Biochemist: The target is an HPt domain-containing protein from Gammaproteobacteria: MSIPTPKDQQTLDQLWQLEAERPGLMKELIRLFVADAPKQTRLIHAAYGRRDPEMVRQSAHFLRSGSLALGLSSLAELSRVIEHLPLDSYGSKESDALVLELRAEVHKVLLVLLKQLKDG

The starting minibinder is: DRRELAEQLRHILDYLVSLLARLERRLRRSDDDDDDDDREDLRREAHHVAPLAEELAQKFGDDGRPVRRAIAAARRR

Structural biologist: Every structure and binding outcome we discuss is predicted by computer, not measured.

Biochemist: Binder Leu9 grazes target Leu18, binder Arg22 meets target Phe62 near Lys39, and binder Glu55 salt-bridges target Arg22. Do Leu9 to Pro, Arg22 to Lys and Glu55 to Arg improve complementarity?

Structural biologist: No, predicted binding worsens sharply. Lys22 and Arg55 pair with target Asp36 and Glu21, but the binder shifts and loses other contacts. Proline may distort the first helix.

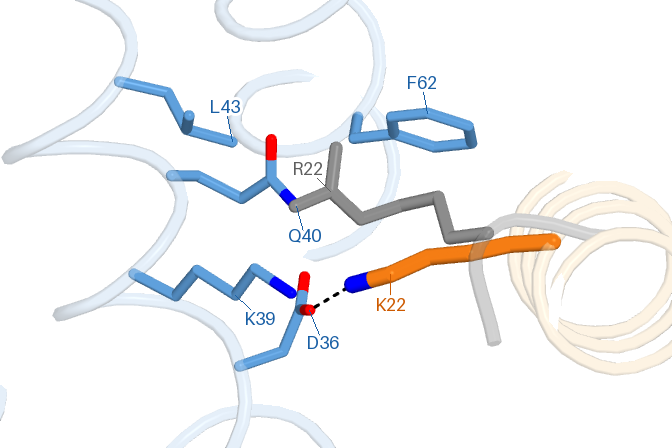
Arg22 to Lys near target Asp36 and Phe62, with the old side chain gray, the new orange and target residues blue. Each close-up shows one of several predicted models, with close polar atoms joined by dashes; only those that persist from model to model count as bonds in the text.

Biochemist: Binder Gln8 hydrogen-bonds to the target backbone at Leu68 and Ala69, while binder Leu56 and Phe60 cover target Leu25, Leu18 and Glu21. Do Gln8 to Tyr, Leu56 to Ala and Phe60 to Met leave binding intact?

Structural biologist: No, they severely impair predicted binding. This mutant cannot be placed reliably, perhaps because hydrogen bonding and nonpolar packing both suffer.

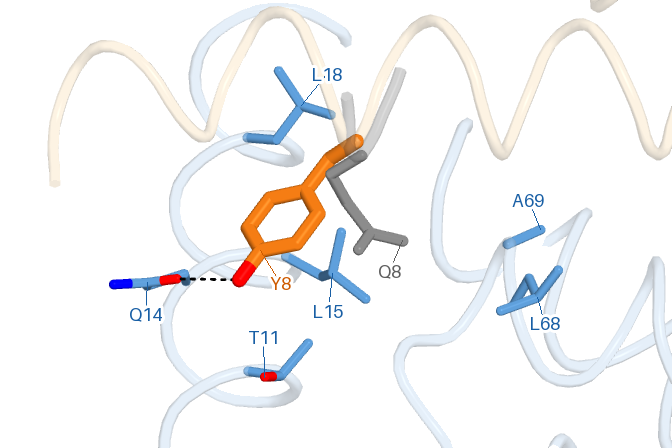
Gln8 to Tyr among target Gln14, Leu68 and Ala69.

Biochemist: Any penalty from Ile12 to Thr, Leu16 to Gln and Arg22 to Phe? The isoleucine touches target Leu29 and Ala69, the leucine brushes target Leu29 and Leu32, and the arginine meets target Phe62.

Structural biologist: Yes, a large predicted penalty. No dependable arrangement emerges; polar side chains may suit that greasy patch poorly.

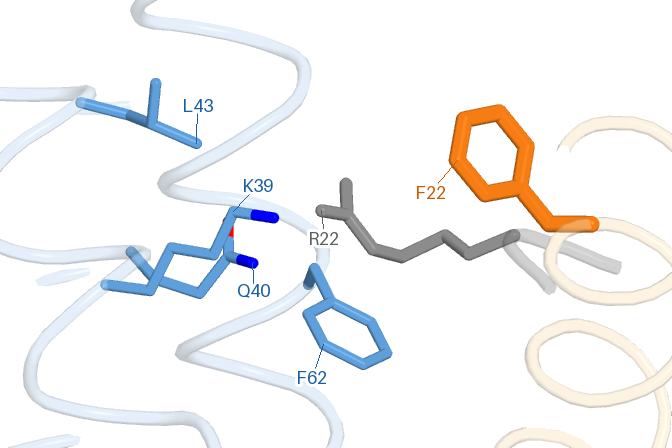
Arg22 to Phe, overlaid on the earlier pose, near target Lys39 and Phe62.

Biochemist: Rate Leu9 to Val, His11 to Ile and Ser18 to Glu. The originals lie by target Leu18, Leu68 and Phe62, respectively.

Structural biologist: Beneficial, the prediction says, so this becomes the current lead. Val9 settles against target Leu18, Ile11 adds target Ala69, and Glu18 keeps target Phe62. Better nonpolar packing is plausible, though no replacement is tested alone.

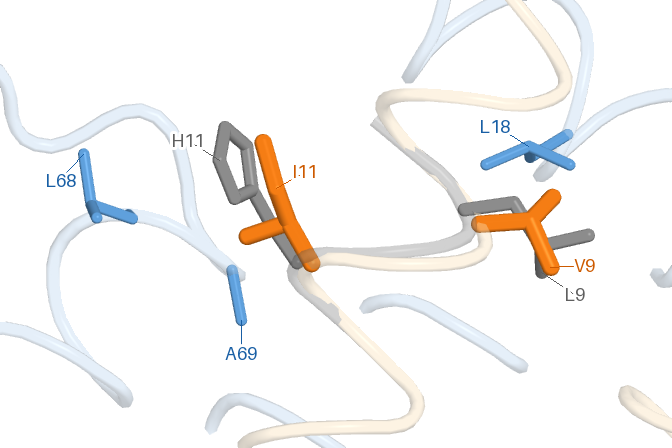
His11 to Ile and Leu9 to Val beside target Leu18, Leu68 and Ala69.

Biochemist: Binder Asp1 skims target Gln14, binder Tyr15 covers target Phe62, Ser65, Gly66 and Ala69, and binder Leu52 meets target Leu25 and Glu28. Would Asp1 to Glu, Tyr15 to Phe and Leu52 to Glu leave binding unaffected?

Structural biologist: No, predicted binding drops steeply. Phe15 adds target Leu29 and Phe33. Glu52 pairs with target Arg22 but loses target Leu25 and sits beside the target's negative Glu28, which may outweigh those gains.

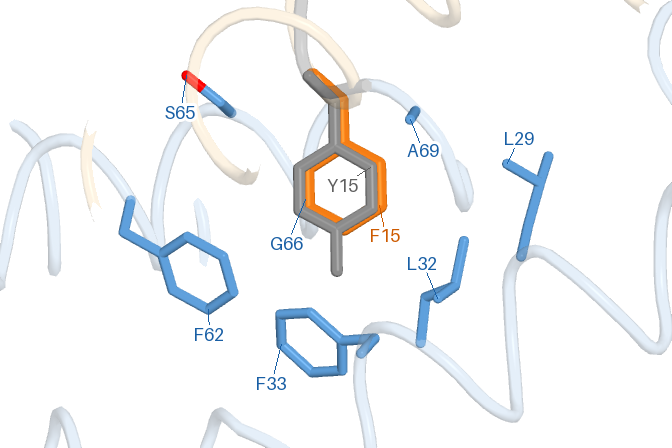
Tyr15 to Phe among target Leu29, Phe33 and Phe62.

Biochemist: Would Tyr15 to Lys and Glu18 to Ala be worth keeping? Both originals rest on target Phe62.

Structural biologist: No, modelled binding declines greatly. The binder's placement becomes uncertain, possibly because a charge replaces a ring in largely nonpolar surroundings.

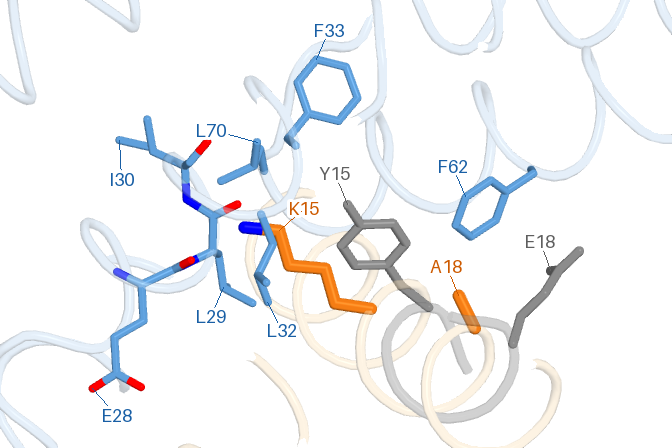
Tyr15 to Lys and Glu18 to Ala, overlaid on the earlier pose, near target Phe33 and Phe62.

Biochemist: Binder Arg26 sits near the target's positive Lys39, and binder Leu52 against target Leu25 and Glu28. Do Arg26 to Tyr and Leu52 to Asn improve the fit?

Structural biologist: No, computed binding is far worse. Tyr26 finds no lasting partner and Asn52 only grazes target Glu28, again suggesting that leucine's packing matters.

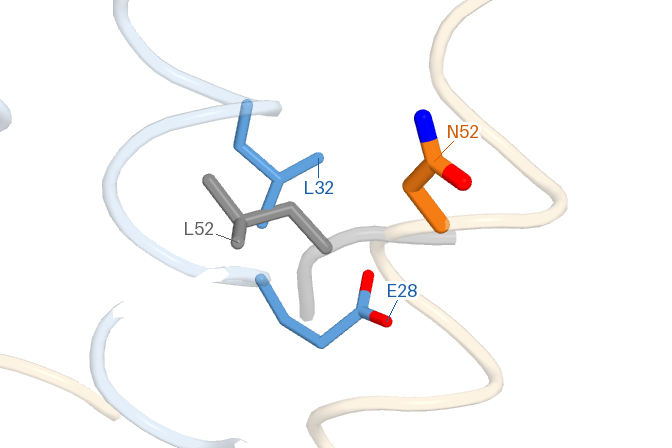
Leu52 to Asn near target Glu28 and Leu32, with the old binder overlaid on the new pose.

Biochemist: Do Glu18 to Ala and Glu55 to Asp leave binding intact? These glutamates contact target Phe62 and Arg22, respectively.

Structural biologist: No, they impair predicted binding. Ala18 still touches target Phe62, while Asp55 keeps the salt bridge to target Arg22 but loses its packing there. Either shortening could be responsible.

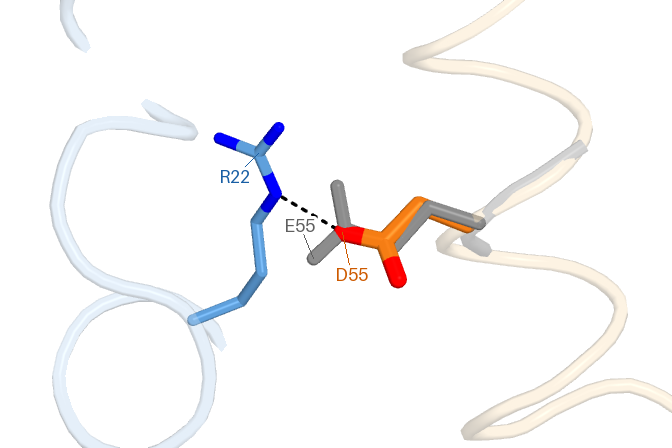
Glu55 to Asp beside target Arg22.

Biochemist: Binder Ile12 nestles against target Leu29 and Ala69, and binder Glu45 against target Leu32. Any penalty from Ile12 to Trp and Glu45 to Met?

Structural biologist: Yes, a heavy one is predicted. Trp12 reaches more target leucines, but binder Glu4 and Leu5 lose packing against target Gln14. The bulky ring may wedge that end of the helix away.

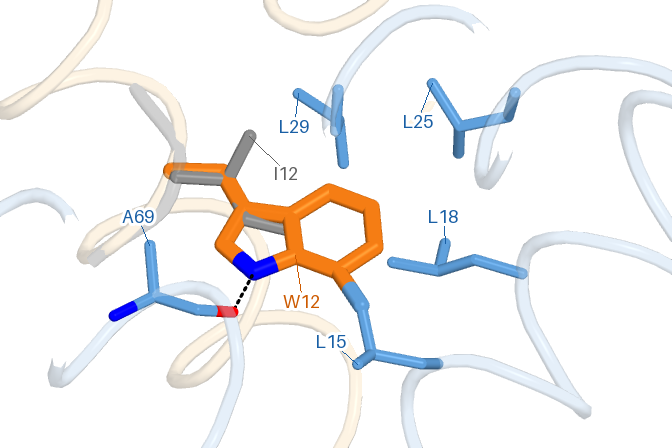
Ile12 to Trp among target Leu15, Leu18, Leu25, Leu29 and Ala69.

Biochemist: Rate Leu5 to Gln, Pro51 to Asp and Gly64 to Ser. Only the leucine steadily contacts the target, at Gln14, Gln17 and Leu18.

Structural biologist: Beneficial in the prediction, making this the current lead. Gln5 hydrogen-bonds to target Glu21, which binder Lys59 now leans against. Asp51 and Ser64 have no steady target partners but might help the fold, so the credit stays unassigned.

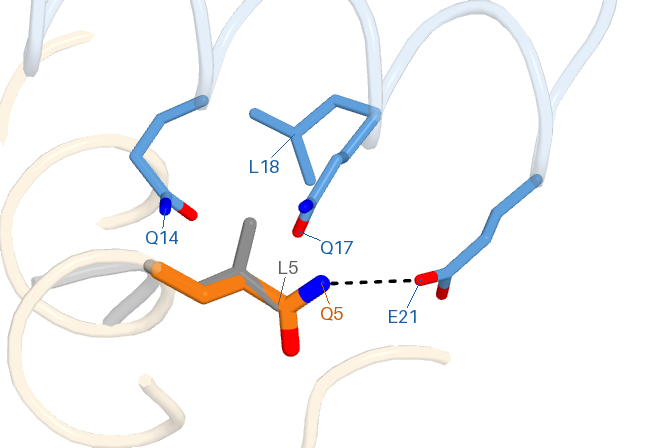
Leu5 to Gln beside target Gln14, Leu18 and Glu21.

Biochemist: Binder Tyr15 now hydrogen-bonds to the backbone of target Phe33, and binder Leu19 touches target Leu32 and Phe62. Is it true that Tyr15 to Phe and Leu19 to Val leave binding unaffected?

Structural biologist: No, predicted binding rises, and this becomes the current lead. Phe15 gives up the hydrogen bond and adds packing against target Leu29, Leu32 and Phe33; Val19 retains target Leu32. This pocket seems to suit a wholly nonpolar ring, so the earlier Phe15 mutant probably suffered from its Glu52.

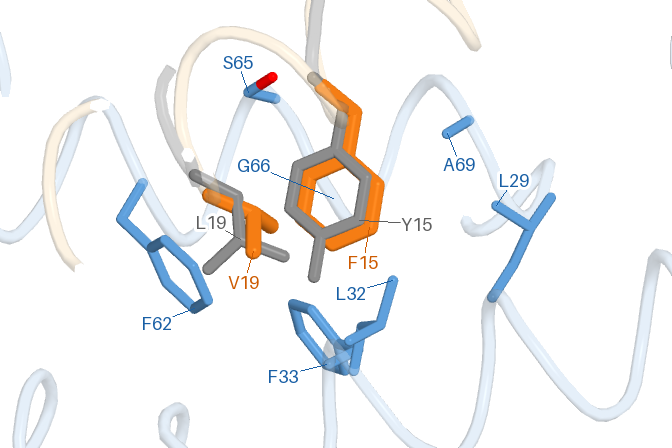
Tyr15 to Phe and Leu19 to Val among target Leu29, Leu32, Phe33 and Phe62.

Biochemist: Binder Glu4 touches target Gln14, and binder Arg22 engages target Phe62 and the Gln58 backbone. Would Glu4 to Gln and Arg22 to Leu be worth keeping?

Structural biologist: Not especially; predicted binding barely changes, so the current lead stays. Binder Leu22 and Arg26 now engage target Asp36, perhaps offsetting the lost contacts.

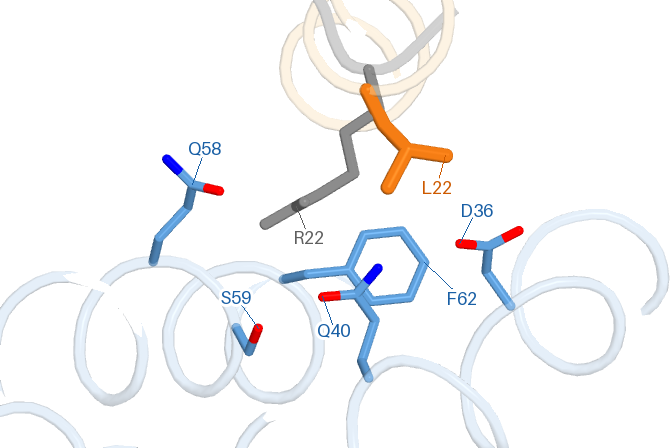
Arg22 to Leu near target Asp36, Gln58 and Phe62.

Biochemist: Do Leu52 to Asp and Glu55 to Ile improve complementarity? The leucine rests on target Glu28, and the glutamate pairs with target Arg22.

Structural biologist: No, modelled binding worsens. Asp52 takes over the salt bridge, but it loses the packing against target Glu28 and probably repels it.

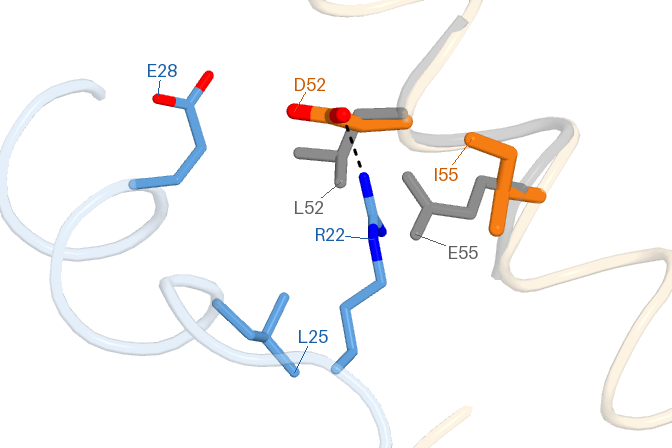
Leu52 to Asp and Glu55 to Ile beside target Arg22, Leu25 and Glu28.

Biochemist: Do Glu4 to His, Ile12 to Leu and Phe15 to Thr leave binding intact? The glutamate meets target Gln14, and the other two share target Leu29 and Ala69.

Structural biologist: No, predicted binding is badly impaired. His4 and Thr15 hydrogen-bond to target Gln10 and Ser65, but most of the ring's contacts vanish, and binder Ile11 and Val19 lose packing too. Those bonds apparently cannot compensate for an emptied pocket.

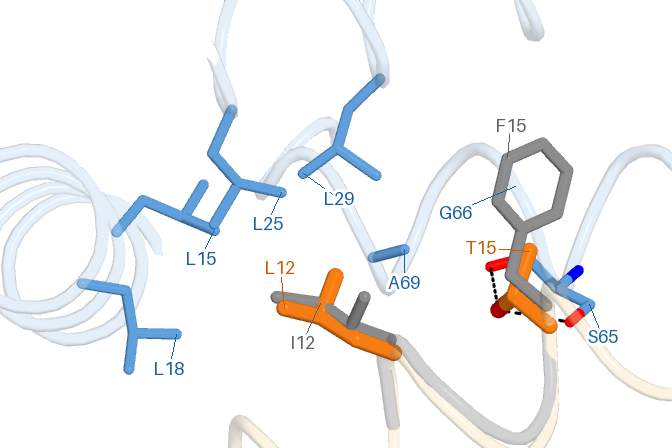
Phe15 to Thr and Ile12 to Leu near target Leu29, Ser65 and Ala69.

Biochemist: Binder Phe15 and Glu18 both touch target Phe62, and binder His48 hydrogen-bonds to target Glu28. Any penalty from Phe15 to Leu, Glu18 to Asn and His48 to Asn?

Structural biologist: Yes, a large computed penalty. Leu15 misses target Leu29, Leu32 and Phe33, suggesting that greasiness without reach is insufficient. Asn18 switches to target Ser65 and Asn48 loses its partner, which may also contribute.

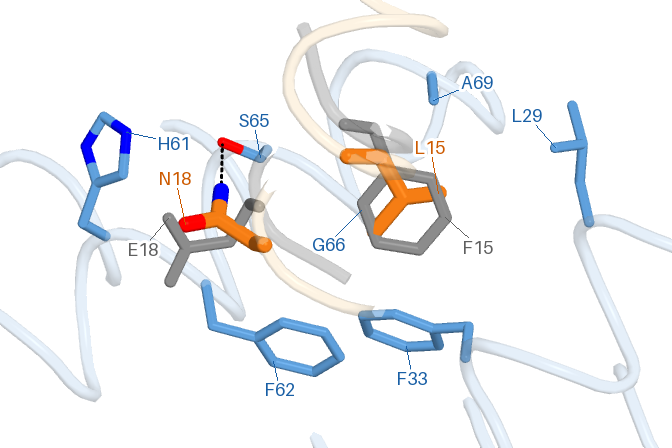
Phe15 to Leu and Glu18 to Asn near target Phe33, Phe62 and Ser65.

Biochemist: Rate Glu7 to Met, Ile11 to Leu and Glu55 to Asp. In order, the originals brush target Lys7, cover target Leu68 and Ala69, and pair with target Arg22.

Structural biologist: Predicted to be neutral, so the current lead stands. Met7 has no steady partner, Leu11 keeps target Leu68, and Asp55 keeps the salt bridge, which may suffice.

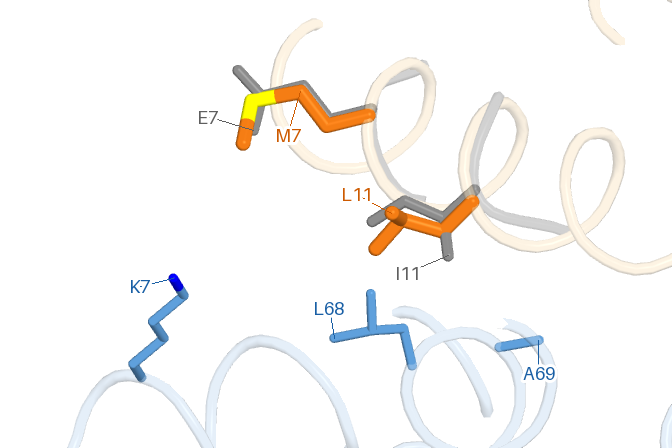
Ile11 to Leu and Glu7 to Met near target Lys7, Leu68 and Ala69.

Biochemist: Would Glu7 to Ser, Leu16 to Arg and Glu18 to Tyr leave binding unaffected? The glutamates lie by target Lys7 and Phe62, and the leucine skims target Leu29 and Leu32.

Structural biologist: No, predicted binding falls drastically. There is no trustworthy placement to interpret, though arginine's charge beside those leucines could be costly.

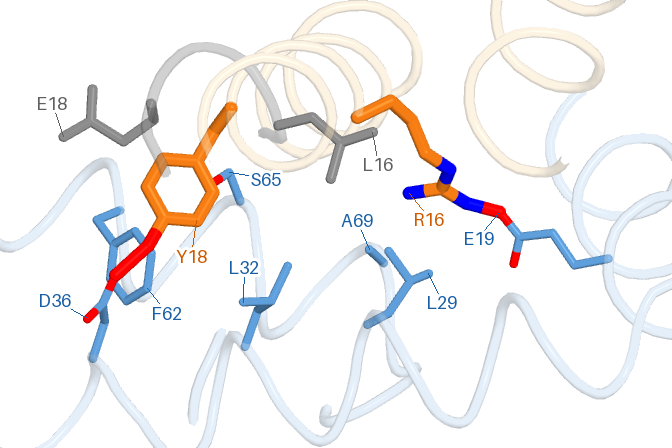
Glu18 to Tyr and Leu16 to Arg near target Leu29, Leu32 and Phe62.

Biochemist: Would Glu4 to Arg, Arg29 to Thr and Glu45 to Lys be worth keeping? In order, the originals touch target Gln14, approach target Lys39 and salt-bridge target Arg31.

Structural biologist: Not especially; expected binding hardly moves. Arg4 still touches target Gln14, and relieving repulsion from target Lys39 may balance the lost salt bridge.

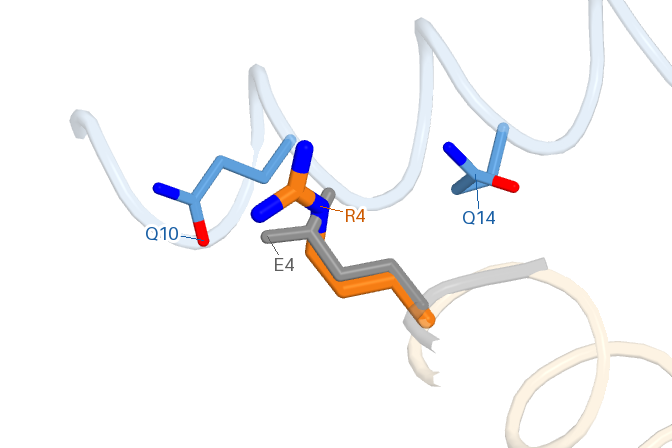
Glu4 to Arg beside target Gln10 and Gln14.

Biochemist: Which design comes out best overall?

Structural biologist: The current lead, predicted to bind far better than the start. It carries Leu5 to Gln, Leu9 to Val, His11 to Ile, Tyr15 to Phe, Ser18 to Glu, Leu19 to Val, Pro51 to Asp and Gly64 to Ser: DRREQAEQVRIILDFLVEVLARLERRLRRSDDDDDDDDREDLRREAHHVADLAEELAQKFGDDSRPVRRAIAAARRR

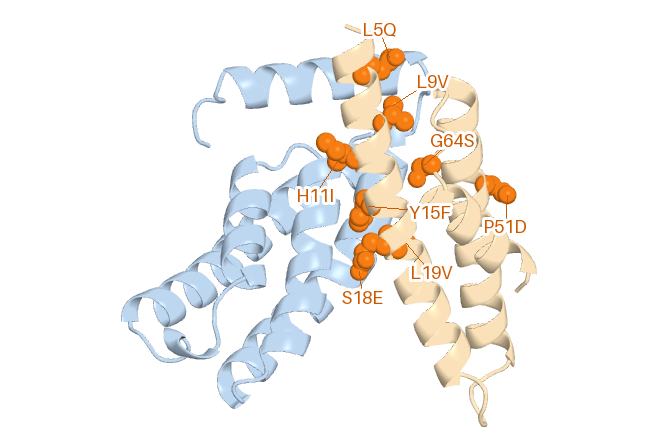
The final complex, with the target pale blue, the binder pale orange and side chains that differ from the start as orange spheres.

Biochemist: So what does this target want from a binder?

Structural biologist: Replacements come in groups, so individual preferences are inferences. The predictions favor phenylalanine at binder position 15, filling the pocket lined by target Leu29, Leu32, Phe33 and Phe62, with modest nonpolar side chains at binder positions 9, 11, 12, 16 and 19. Binder Gln8 lies against target Gln14, Leu15 and Leu18, while the binder's second helix adds packing through Val49, Leu52, Leu56 and Phe60.

At the rim, they favor a hydrogen-bonding side chain at binder position 5 for target Glu21 and an acid at 55 for target Arg22; binder position 4 appears tolerant. In the binder, they argue against proline at 9, great bulk at 12, smaller or charged residues at 15, and polar residues at 12, 16 or 52.